Target, a proteasome protein from Candidatus Thermoplasmatota (possibly one domain of it): MRVARGLIRLAMEIARNAHPREFLGFLREKDGVVKEIQIIPGTVTTGSSAFFRSIMKPIDFHIVGSIHSHPSGSVEPSPEDLITFSRTGKLHIIVAYPYCEDCWAAYDREGRPVQVELVD

Starting binder, a nanobody: QVQLQESGGGLVQPGGSLRLSCSASGSISSIYIAGWYRQALGKQRELVANIFRRGTTYYIDSVKGRFTISRDNAKNMVYLQMNSLKPEDTAVYFCNARVISSGYSGNSGYYWGQGTQVTVSS

A model of the two together, with the target as the first chain:
């Protein structure tokens, strides 16, 4: 999966601005590159309320997965994250406090670690 | 395959120090993120500290100022220096590492050690 470097930088800025609250968003692909984040309103919370309770995923062929932040500093998906991953696509990114350039990890639909190709 | 092996656990009095080591061996190209987790009896495993590829560190509040995570990339080693130990630090400590292949980010391997017991008692 090809991911824009600018998407990761944007995610870190969003996460820093929301901290200590989590943000959750959809990953959008265009022309074979994941490069846009669609923020899910009302999901910027602390703790377990970032869970996908009644998320209304738009019908959008460009949405390929999810992204969210962990104020805890862990890049490990929670049980609630695994439910979100199974429902929202094939690529999932967790960014973690302190939201540095390398402070993130990627996962597949089952929560298995995956590698991505960062592109300009 | 990557194997992680912890060492350096033991019994220590409150206020004492221990240094945990984690050795990574096998088919490893690069450690992307390394961390220490701990699990006390009857509790969930929790993050203690992370060290990221470029050296940024993170600590949970209960260990800040007392614990230091470090890494030696040339030796594929990760360390946790634990000072001013308290009884509540008693747990099995696990090393965790995420590895990457050249030209990629976001990790491809996710490995745990078998754990080392740390016991702090008077």
């Amino acid at each position: 999966m090809r991911v824009a470097r600018g998407l990761i930088r944007l995610a870190m800025e969003i996460a820093r601005n929301a901290h200590p609250r989590e943000f959750l968003g959809f990953l959008r692909e265009k022309d074979g590159v994941v490069k846009e984040i669609q923020i899910i309103p009302g999901t910027v919370t602390t703790g377990s309320s970032a869970f996908f309770r009644s998320i209304m995923k738009p019908i959008d062929f460009h949405i390929v997965g999810s992204i969210h932040s962990h104020p805890s500093g862990s890049v490990e998906p929670s049980p609630e994250d695994l439910i979100t991953f199974s429902r929202t696509g094939k690529l999932h990114i967790i960014v973690a406090y302190p939201y540095c350039e390398d402070c993130w990890a990627a996962y597949d639909r089952e929560g298995r670690p995956v590698q991505v190709e960062l592109v300009d | 395959q990557v194997q992680l092996q912890e060492s350096g656990g033991g019994l220590v009095q409150p206020g004492g120090s221990l240094r945990l080591s984690c050795s990574a061996s096998g088919s490893i190209s690069s450690i992307y993120i390394a961390g220490w987790y701990r699990q006390a009896l009857g509790k969930q495993r929790e993050l203690v500290a992370n060290i990221f590829r470029r050296g940024t560190t993170y600590y949970i509040d209960s260990v800040k100022g007392r614990f230091t995570i470090s890494r030696d990339n040339a030796k594929n080693m990760v360390y946790l220096q634990m000072n001013s130990l308290k009884p509540e630090d008693t747990a099995v400590y696990f090393c965790n590492a995420r590895v990457i292949s050249s030209g990629y980010s976001g990790n491809s391997g996710y490995y745990w050690g078998q754990g080392t017991q740390v016991t702090v008692s008077s």

The site spans target loop residues S72 to E76, Y97 to C103 and P113 to V116, with neighbouring strand residues such as W104 and Y107. Numbering runs sequentially along each chain, without an antibody scheme. All structures and binding changes here are computed, and none is measured in the lab.

## Variant 1: R98Y/S108M

Q: In the binder's CDR3, R98 rests on target V75 and hydrogen-bonds to target Y107, while S108 touches target Q115. True or false: R98Y/S108M would outperform the starting design.

A: True, it is predicted to bind better, and both swaps carry forward as the running best. Y98 keeps the hydrogen bond and lies against target V75, Y107 and P113. M108 also reaches P113, and binder I100 and G106 pick up contacts with Q115. Fuller cover of a hydrophobic patch may explain the gain, though neither swap can take sole credit.

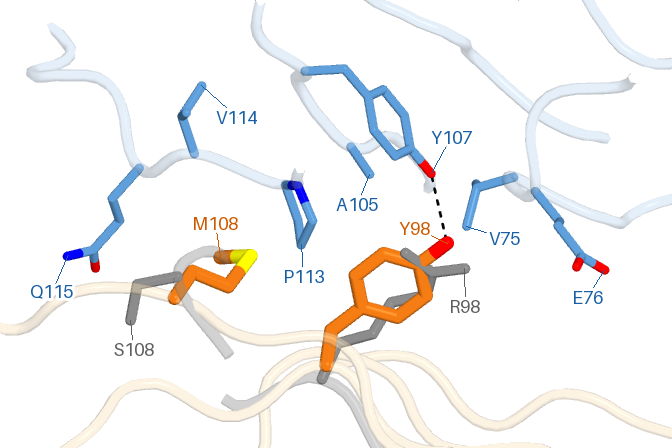
R98Y/S108M near target V75, Y107, P113 and Q115, with old side chains gray, new ones orange and target residues blue. The close-ups each come from a single predicted structure, whose polar contacts are dashed; a bond that most other predictions lack is treated as absent in the text.

## Variant 2: R53W

Q: R53, in CDR2, sits against target D102. How does R53W change affinity?

A: It probably lowers it, by the prediction. W53 touches target D102 and W104 and gains a backbone hydrogen bond to D102. However, binder R54 loses its salt bridge to D102, and binder Y32 its bond to the W104 backbone. This acidic loop likely prefers a positive neighbour to a large ring.

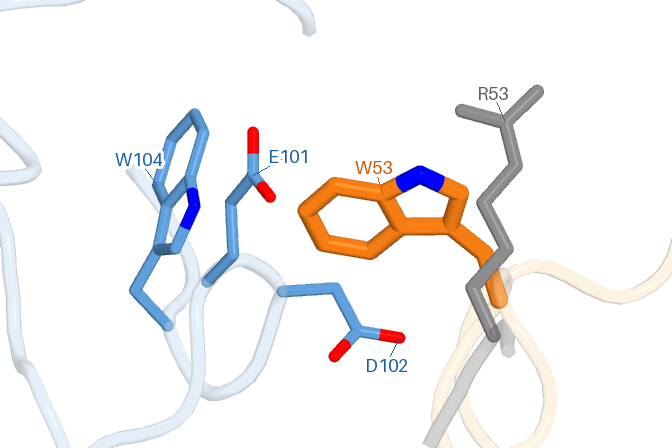
R53W beside target E101, D102 and W104.

## Variant 3: F52Y/Y98F

Q: F52, in CDR2, leans on target C103, and Y98 bonds to target Y107 while covering V75 and P113. Is F52Y/Y98F neutral for binding?

A: No, it is predicted to be detrimental. Y52 adds contact with target D102 and F98 with target A105, but F98 has no hydroxyl to offer Y107. Binder Y32 also loses its bond to target W104. The missing hydrogen bonds may matter, but the pair leaves the blame undivided.

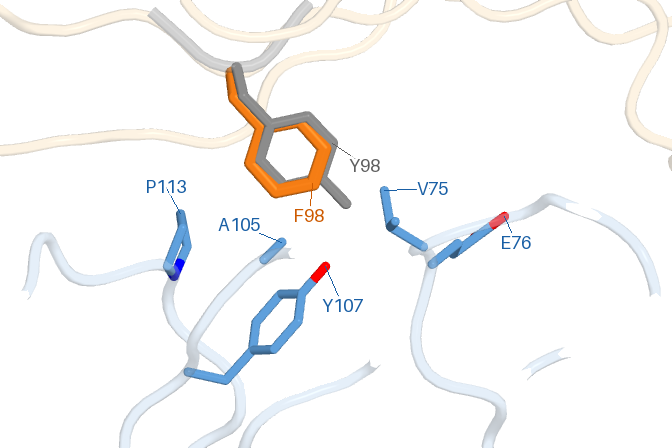
Y98F among target V75, A105, Y107 and P113.

## Variant 4: N50Q

Q: N50, in CDR2, hydrogen-bonds to the backbone of target G73. True or false: N50Q changes binding very little.

A: False; modelled binding deteriorates. Q50 makes the same bond, yet the link from binder Y32 to target W104 disappears. Fitting a longer side chain onto the same anchor may nudge the binder out of place.

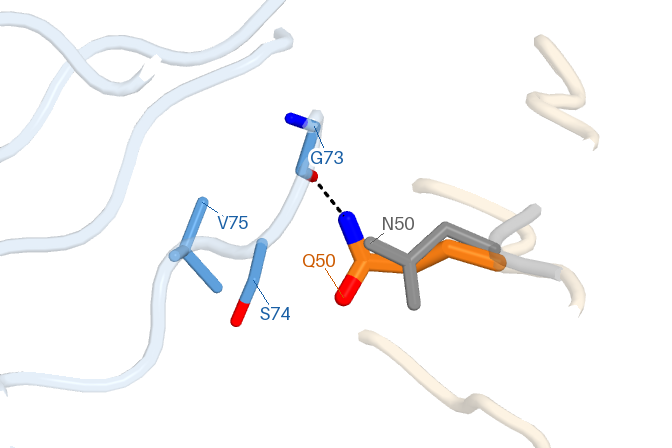
N50Q next to target G73, S74 and V75.

## Variant 5: T57W/Y110F

Q: T57, in CDR2, only grazes target P98, while Y110, in CDR3, lies against target E76 and P113. Which way does T57W/Y110F shift affinity?

A: Sharply downward, according to the model, which can no longer place the binder reliably. Added bulk at 57 or the loss of a hydroxyl near acidic E76 could each be responsible.

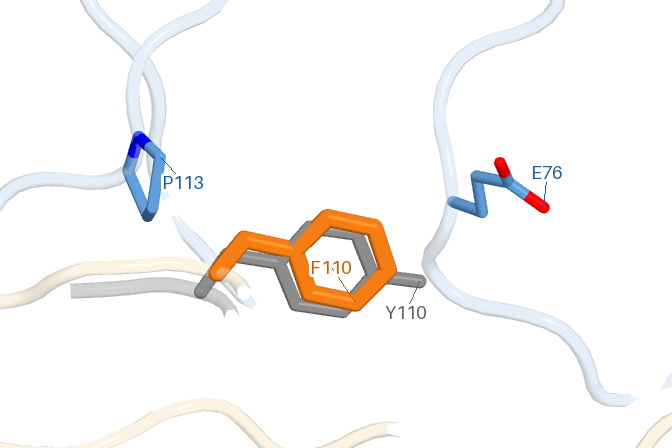
Y110F near target E76 and P113.

## Variant 6: Y32F

Q: Y32, in CDR1, hydrogen-bonds to the backbone of target W104. Could Y32F give a tighter hold?

A: No, the expected hold is looser. F32 merely brushes W104. The swap removes only a hydroxyl, which suggests that the hydrogen bond is what makes tyrosine useful here.

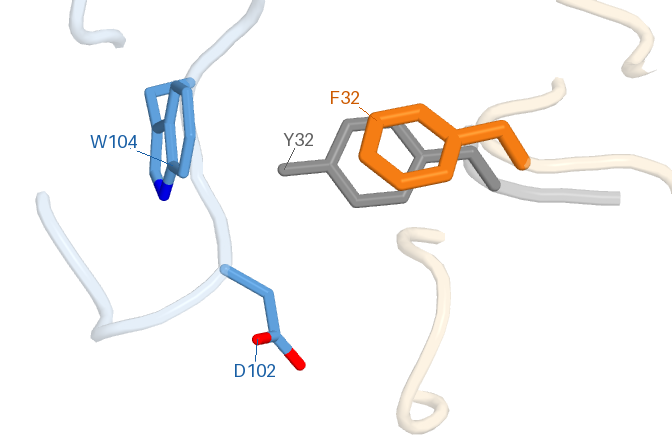
Y32F beside target D102 and W104.

## Variant 7: M108E/Y110F

Q: M108 covers target P113 and Q115, and Y110 meets target E76 and P113. True or false: M108E/Y110F would outperform the running best.

A: False, it is predicted to fall far short, with no dependable bound structure. Glutamate plausibly suits the nonpolar P113 surface poorly. Y110F also appears in variant 5, which makes it a suspect, but it is not isolated in either.

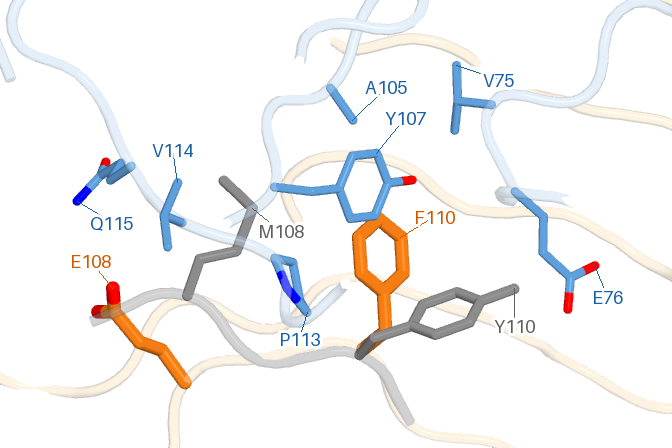
M108E/Y110F laid onto the earlier design's pose, near target E76, P113 and Q115.

## Variant 8: Y32P/I100M

Q: Y32 bonds to the target W104 backbone, and I100, in CDR3, rests on target Q115. What does Y32P/I100M do to affinity?

A: The prediction is that it lowers it. P32 makes no lasting target contact. M100 still touches Q115, but binder G106 loses its backbone bond there. The result fits Y32F, where the same hydroxyl goes missing, although M100 may contribute.

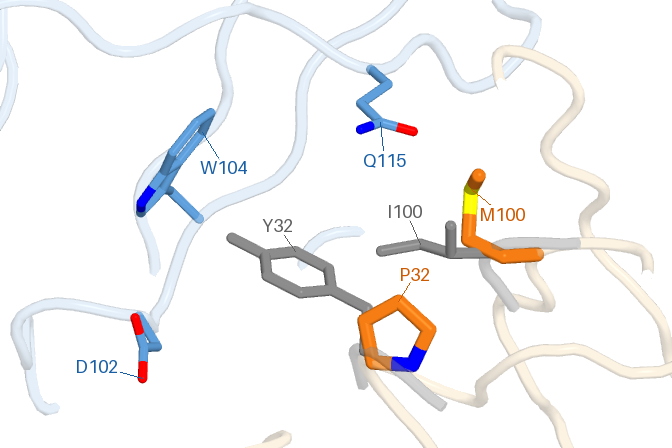
Y32P/I100M with target D102, W104 and Q115.

## Variant 9: I33F/G106Y

Q: I33, in CDR1, sits on target V75, and G106, in CDR3, makes a backbone hydrogen bond to target Q115. Is I33F/G106Y a neutral change?

A: No, it is computed to be very detrimental, and the binder's placement becomes uncertain. Phenylalanine may crowd V75, or replacing glycine may prevent a bend that CDR3 needs.

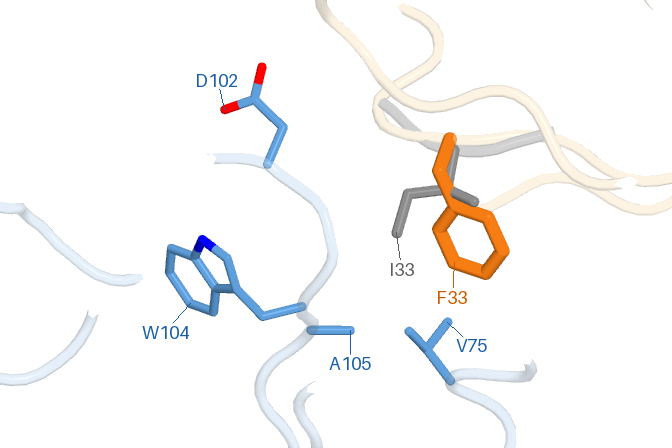
I33F near target V75, D102, W104 and A105.

## Variant 10: I100N

Q: I100 lies against target Q115. True or false: compared with the running best, I100N makes little difference.

A: False; predicted binding improves, and this becomes the running best. N100 keeps the contact and adds a hydrogen bond to Q115, though binder G106 gives up its own. An amide is probably a better partner for this polar residue than a hydrocarbon is.

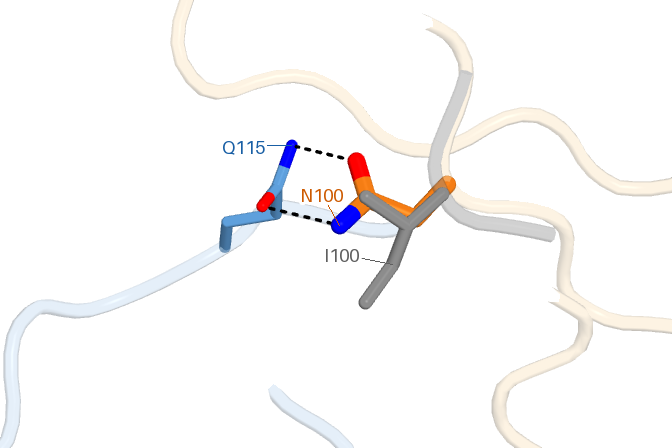
I100N beside target Q115.

## Variant 11: Y32L

Q: Y32 still bonds to the backbone of target W104. In which direction does Y32L move affinity?

A: Downward; predicted affinity drops. L32 finds no stable contact, and binder Y110 loses a hydrogen bond to target E76. Like phenylalanine and proline, leucine cannot replace the hydroxyl, which is the likely common cause.

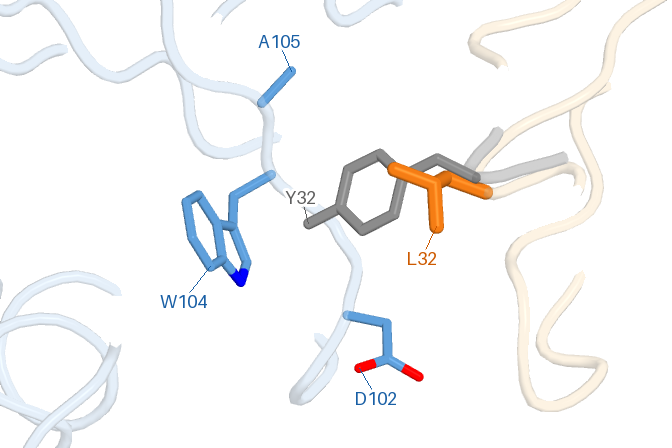
Y32L near target D102, W104 and A105.

## Variant 12: Y98F

Q: Y98 covers target V75, Y107 and P113 and hydrogen-bonds to Y107. Could Y98F alone tighten the hold?

A: No, the modelled hold is much looser. F98 keeps the packing and adds target A105, but the bond to Y107 is gone, as is the one from binder Y110 to target E76. Ring contact apparently cannot make up for the hydroxyl.

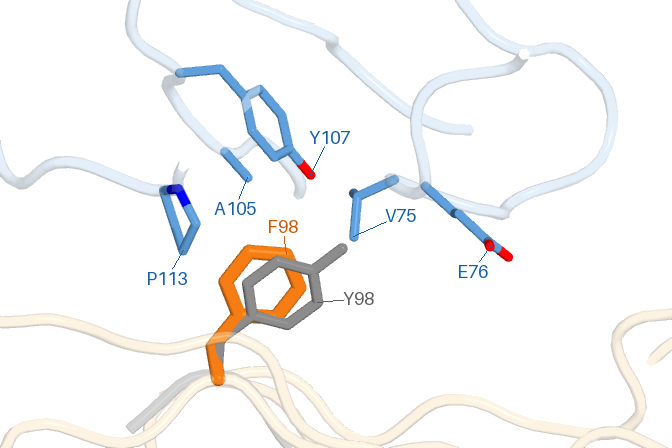
Y98F with target V75, E76, A105, Y107 and P113.

## Variant 13: Y58V

Q: Y58, in CDR2, bonds to the target S72 backbone and touches target S72, G73 and Y97. True or false: Y58V would beat the running best.

A: True, by a wide predicted margin, and it is the new running best. V58 keeps only G73 and Y97. Elsewhere, binder Y32 gains a bond to the target D102 backbone, and binder S101 and G103 gain backbone bonds to target Q115, while N100 loses its bond there. Local contacts do not explain the gain; perhaps the smaller side chain lets the whole binder settle better.

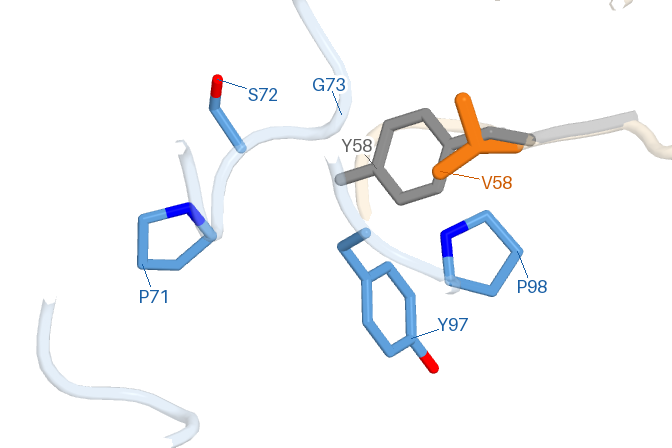
Y58V among target S72, G73, Y97 and P98.

## Variant 14: Y98R

Q: Y98 lies on target V75, Y107 and P113 and bonds to Y107. How does restoring arginine with Y98R affect affinity?

A: It is expected to lower it greatly. R98 keeps V75 and the bond to Y107 but misses P113. Despite some new hydrogen bonds elsewhere, binder Y32 loses its bonds to target D102 and W104, and binder R53 its salt bridge to D102. Taken with Y98F, this suggests that position 98 needs both the ring and the hydrogen bond.

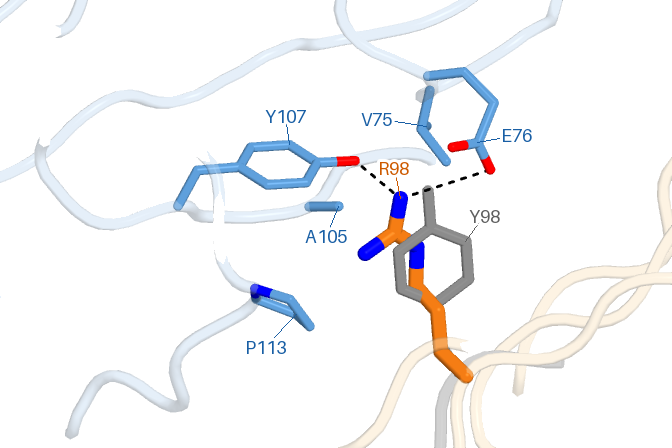
Y98R near target V75, Y107 and P113.

## Variant 15: F52E/S105D

Q: F52 rests on target C103, and S105, in CDR3, bonds to the backbone of target M1. Does F52E/S105D leave binding unaffected?

A: No, it is predicted to do serious harm, leaving no trustworthy bound arrangement. Both swaps add negative charge, and E52 would sit near acidic target D102. Repulsion is plausible, but the two effects cannot be separated.

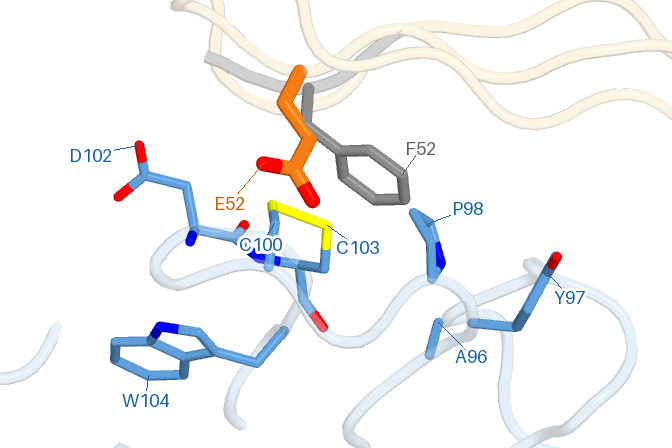
F52E laid onto the earlier design's pose, near target C100, D102 and C103.

## Variant 16: T57W

Q: T57 has only glancing contact with target P98. True or false: T57W alone hardly changes binding.

A: False; computed binding deteriorates badly. W57 is just as remote from P98, so local contacts offer no explanation. Binder R54 and N100 gain hydrogen bonds, but those acquired with Y58V all vanish, hinting that the bulk shifts CDR2 or the binder's seating. This swap could also account for variant 5.

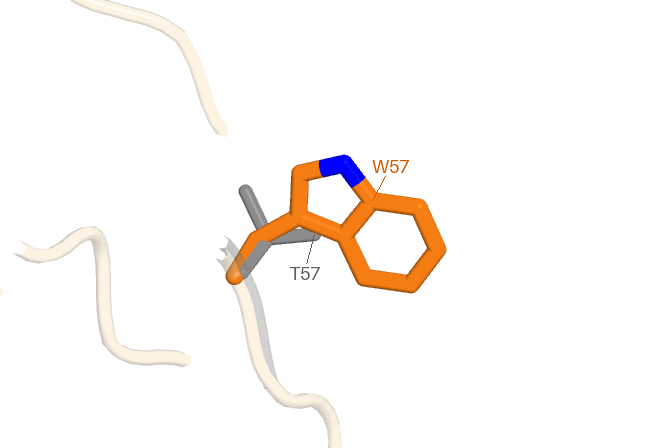
T57W, with no target residue close enough to be drawn.

## What the target wants

The best design is variant 13, carrying Y58V/R98Y/I100N/S108M. It is predicted to bind far better than the start, with a confidently modelled interface.

Its sequence: QVQLQESGGGLVQPGGSLRLSCSASGSISSIYIAGWYRQALGKQRELVANIFRRGTTVYIDSVKGRFTISRDNAKNMVYLQMNSLKPEDTAVYFCNAYVNSSGYSGNMGYYWGQGTQVTVSS

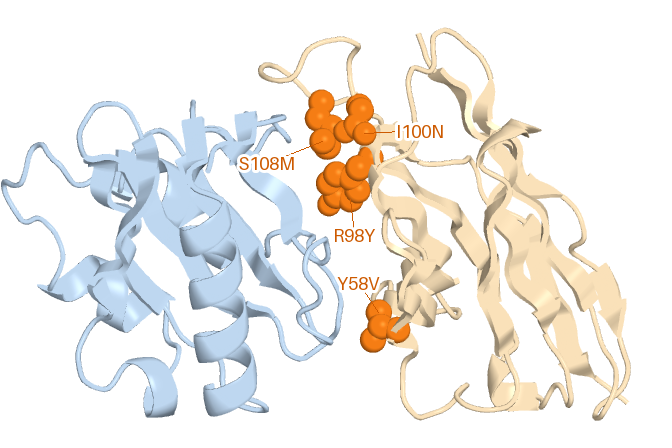
The whole final complex, with the target pale blue, the binder pale orange and side chains that differ from the start as orange spheres.

The predictions favor tyrosine at binder position 98, bonding to target Y107 and covering V75 and P113, with binder I33 and M108 alongside. They also favor tyrosine at 32, whose hydroxyl reaches the backbone of target D102 and W104. Binder Y110 bonds to target E76 and is worth keeping, though it is never changed alone.

In CDR2, the favored pattern is arginine at 53 and 54 facing target E101 and D102, phenylalanine at 52 on target C103, a short amide at 50 for target G73, and compact side chains at 57 and 58. Along target P113 to E117, CDR3 holds on largely through backbone hydrogen bonds, with asparagine preferred to isoleucine at 100.

The predictions argue against removing the hydroxyl at 32 or 98, lengthening 50, or putting tryptophan at 53 or 57. Acidic residues at 52, 105 or 108 and large rings at 33 or 106 also look risky, on the weaker evidence of paired swaps.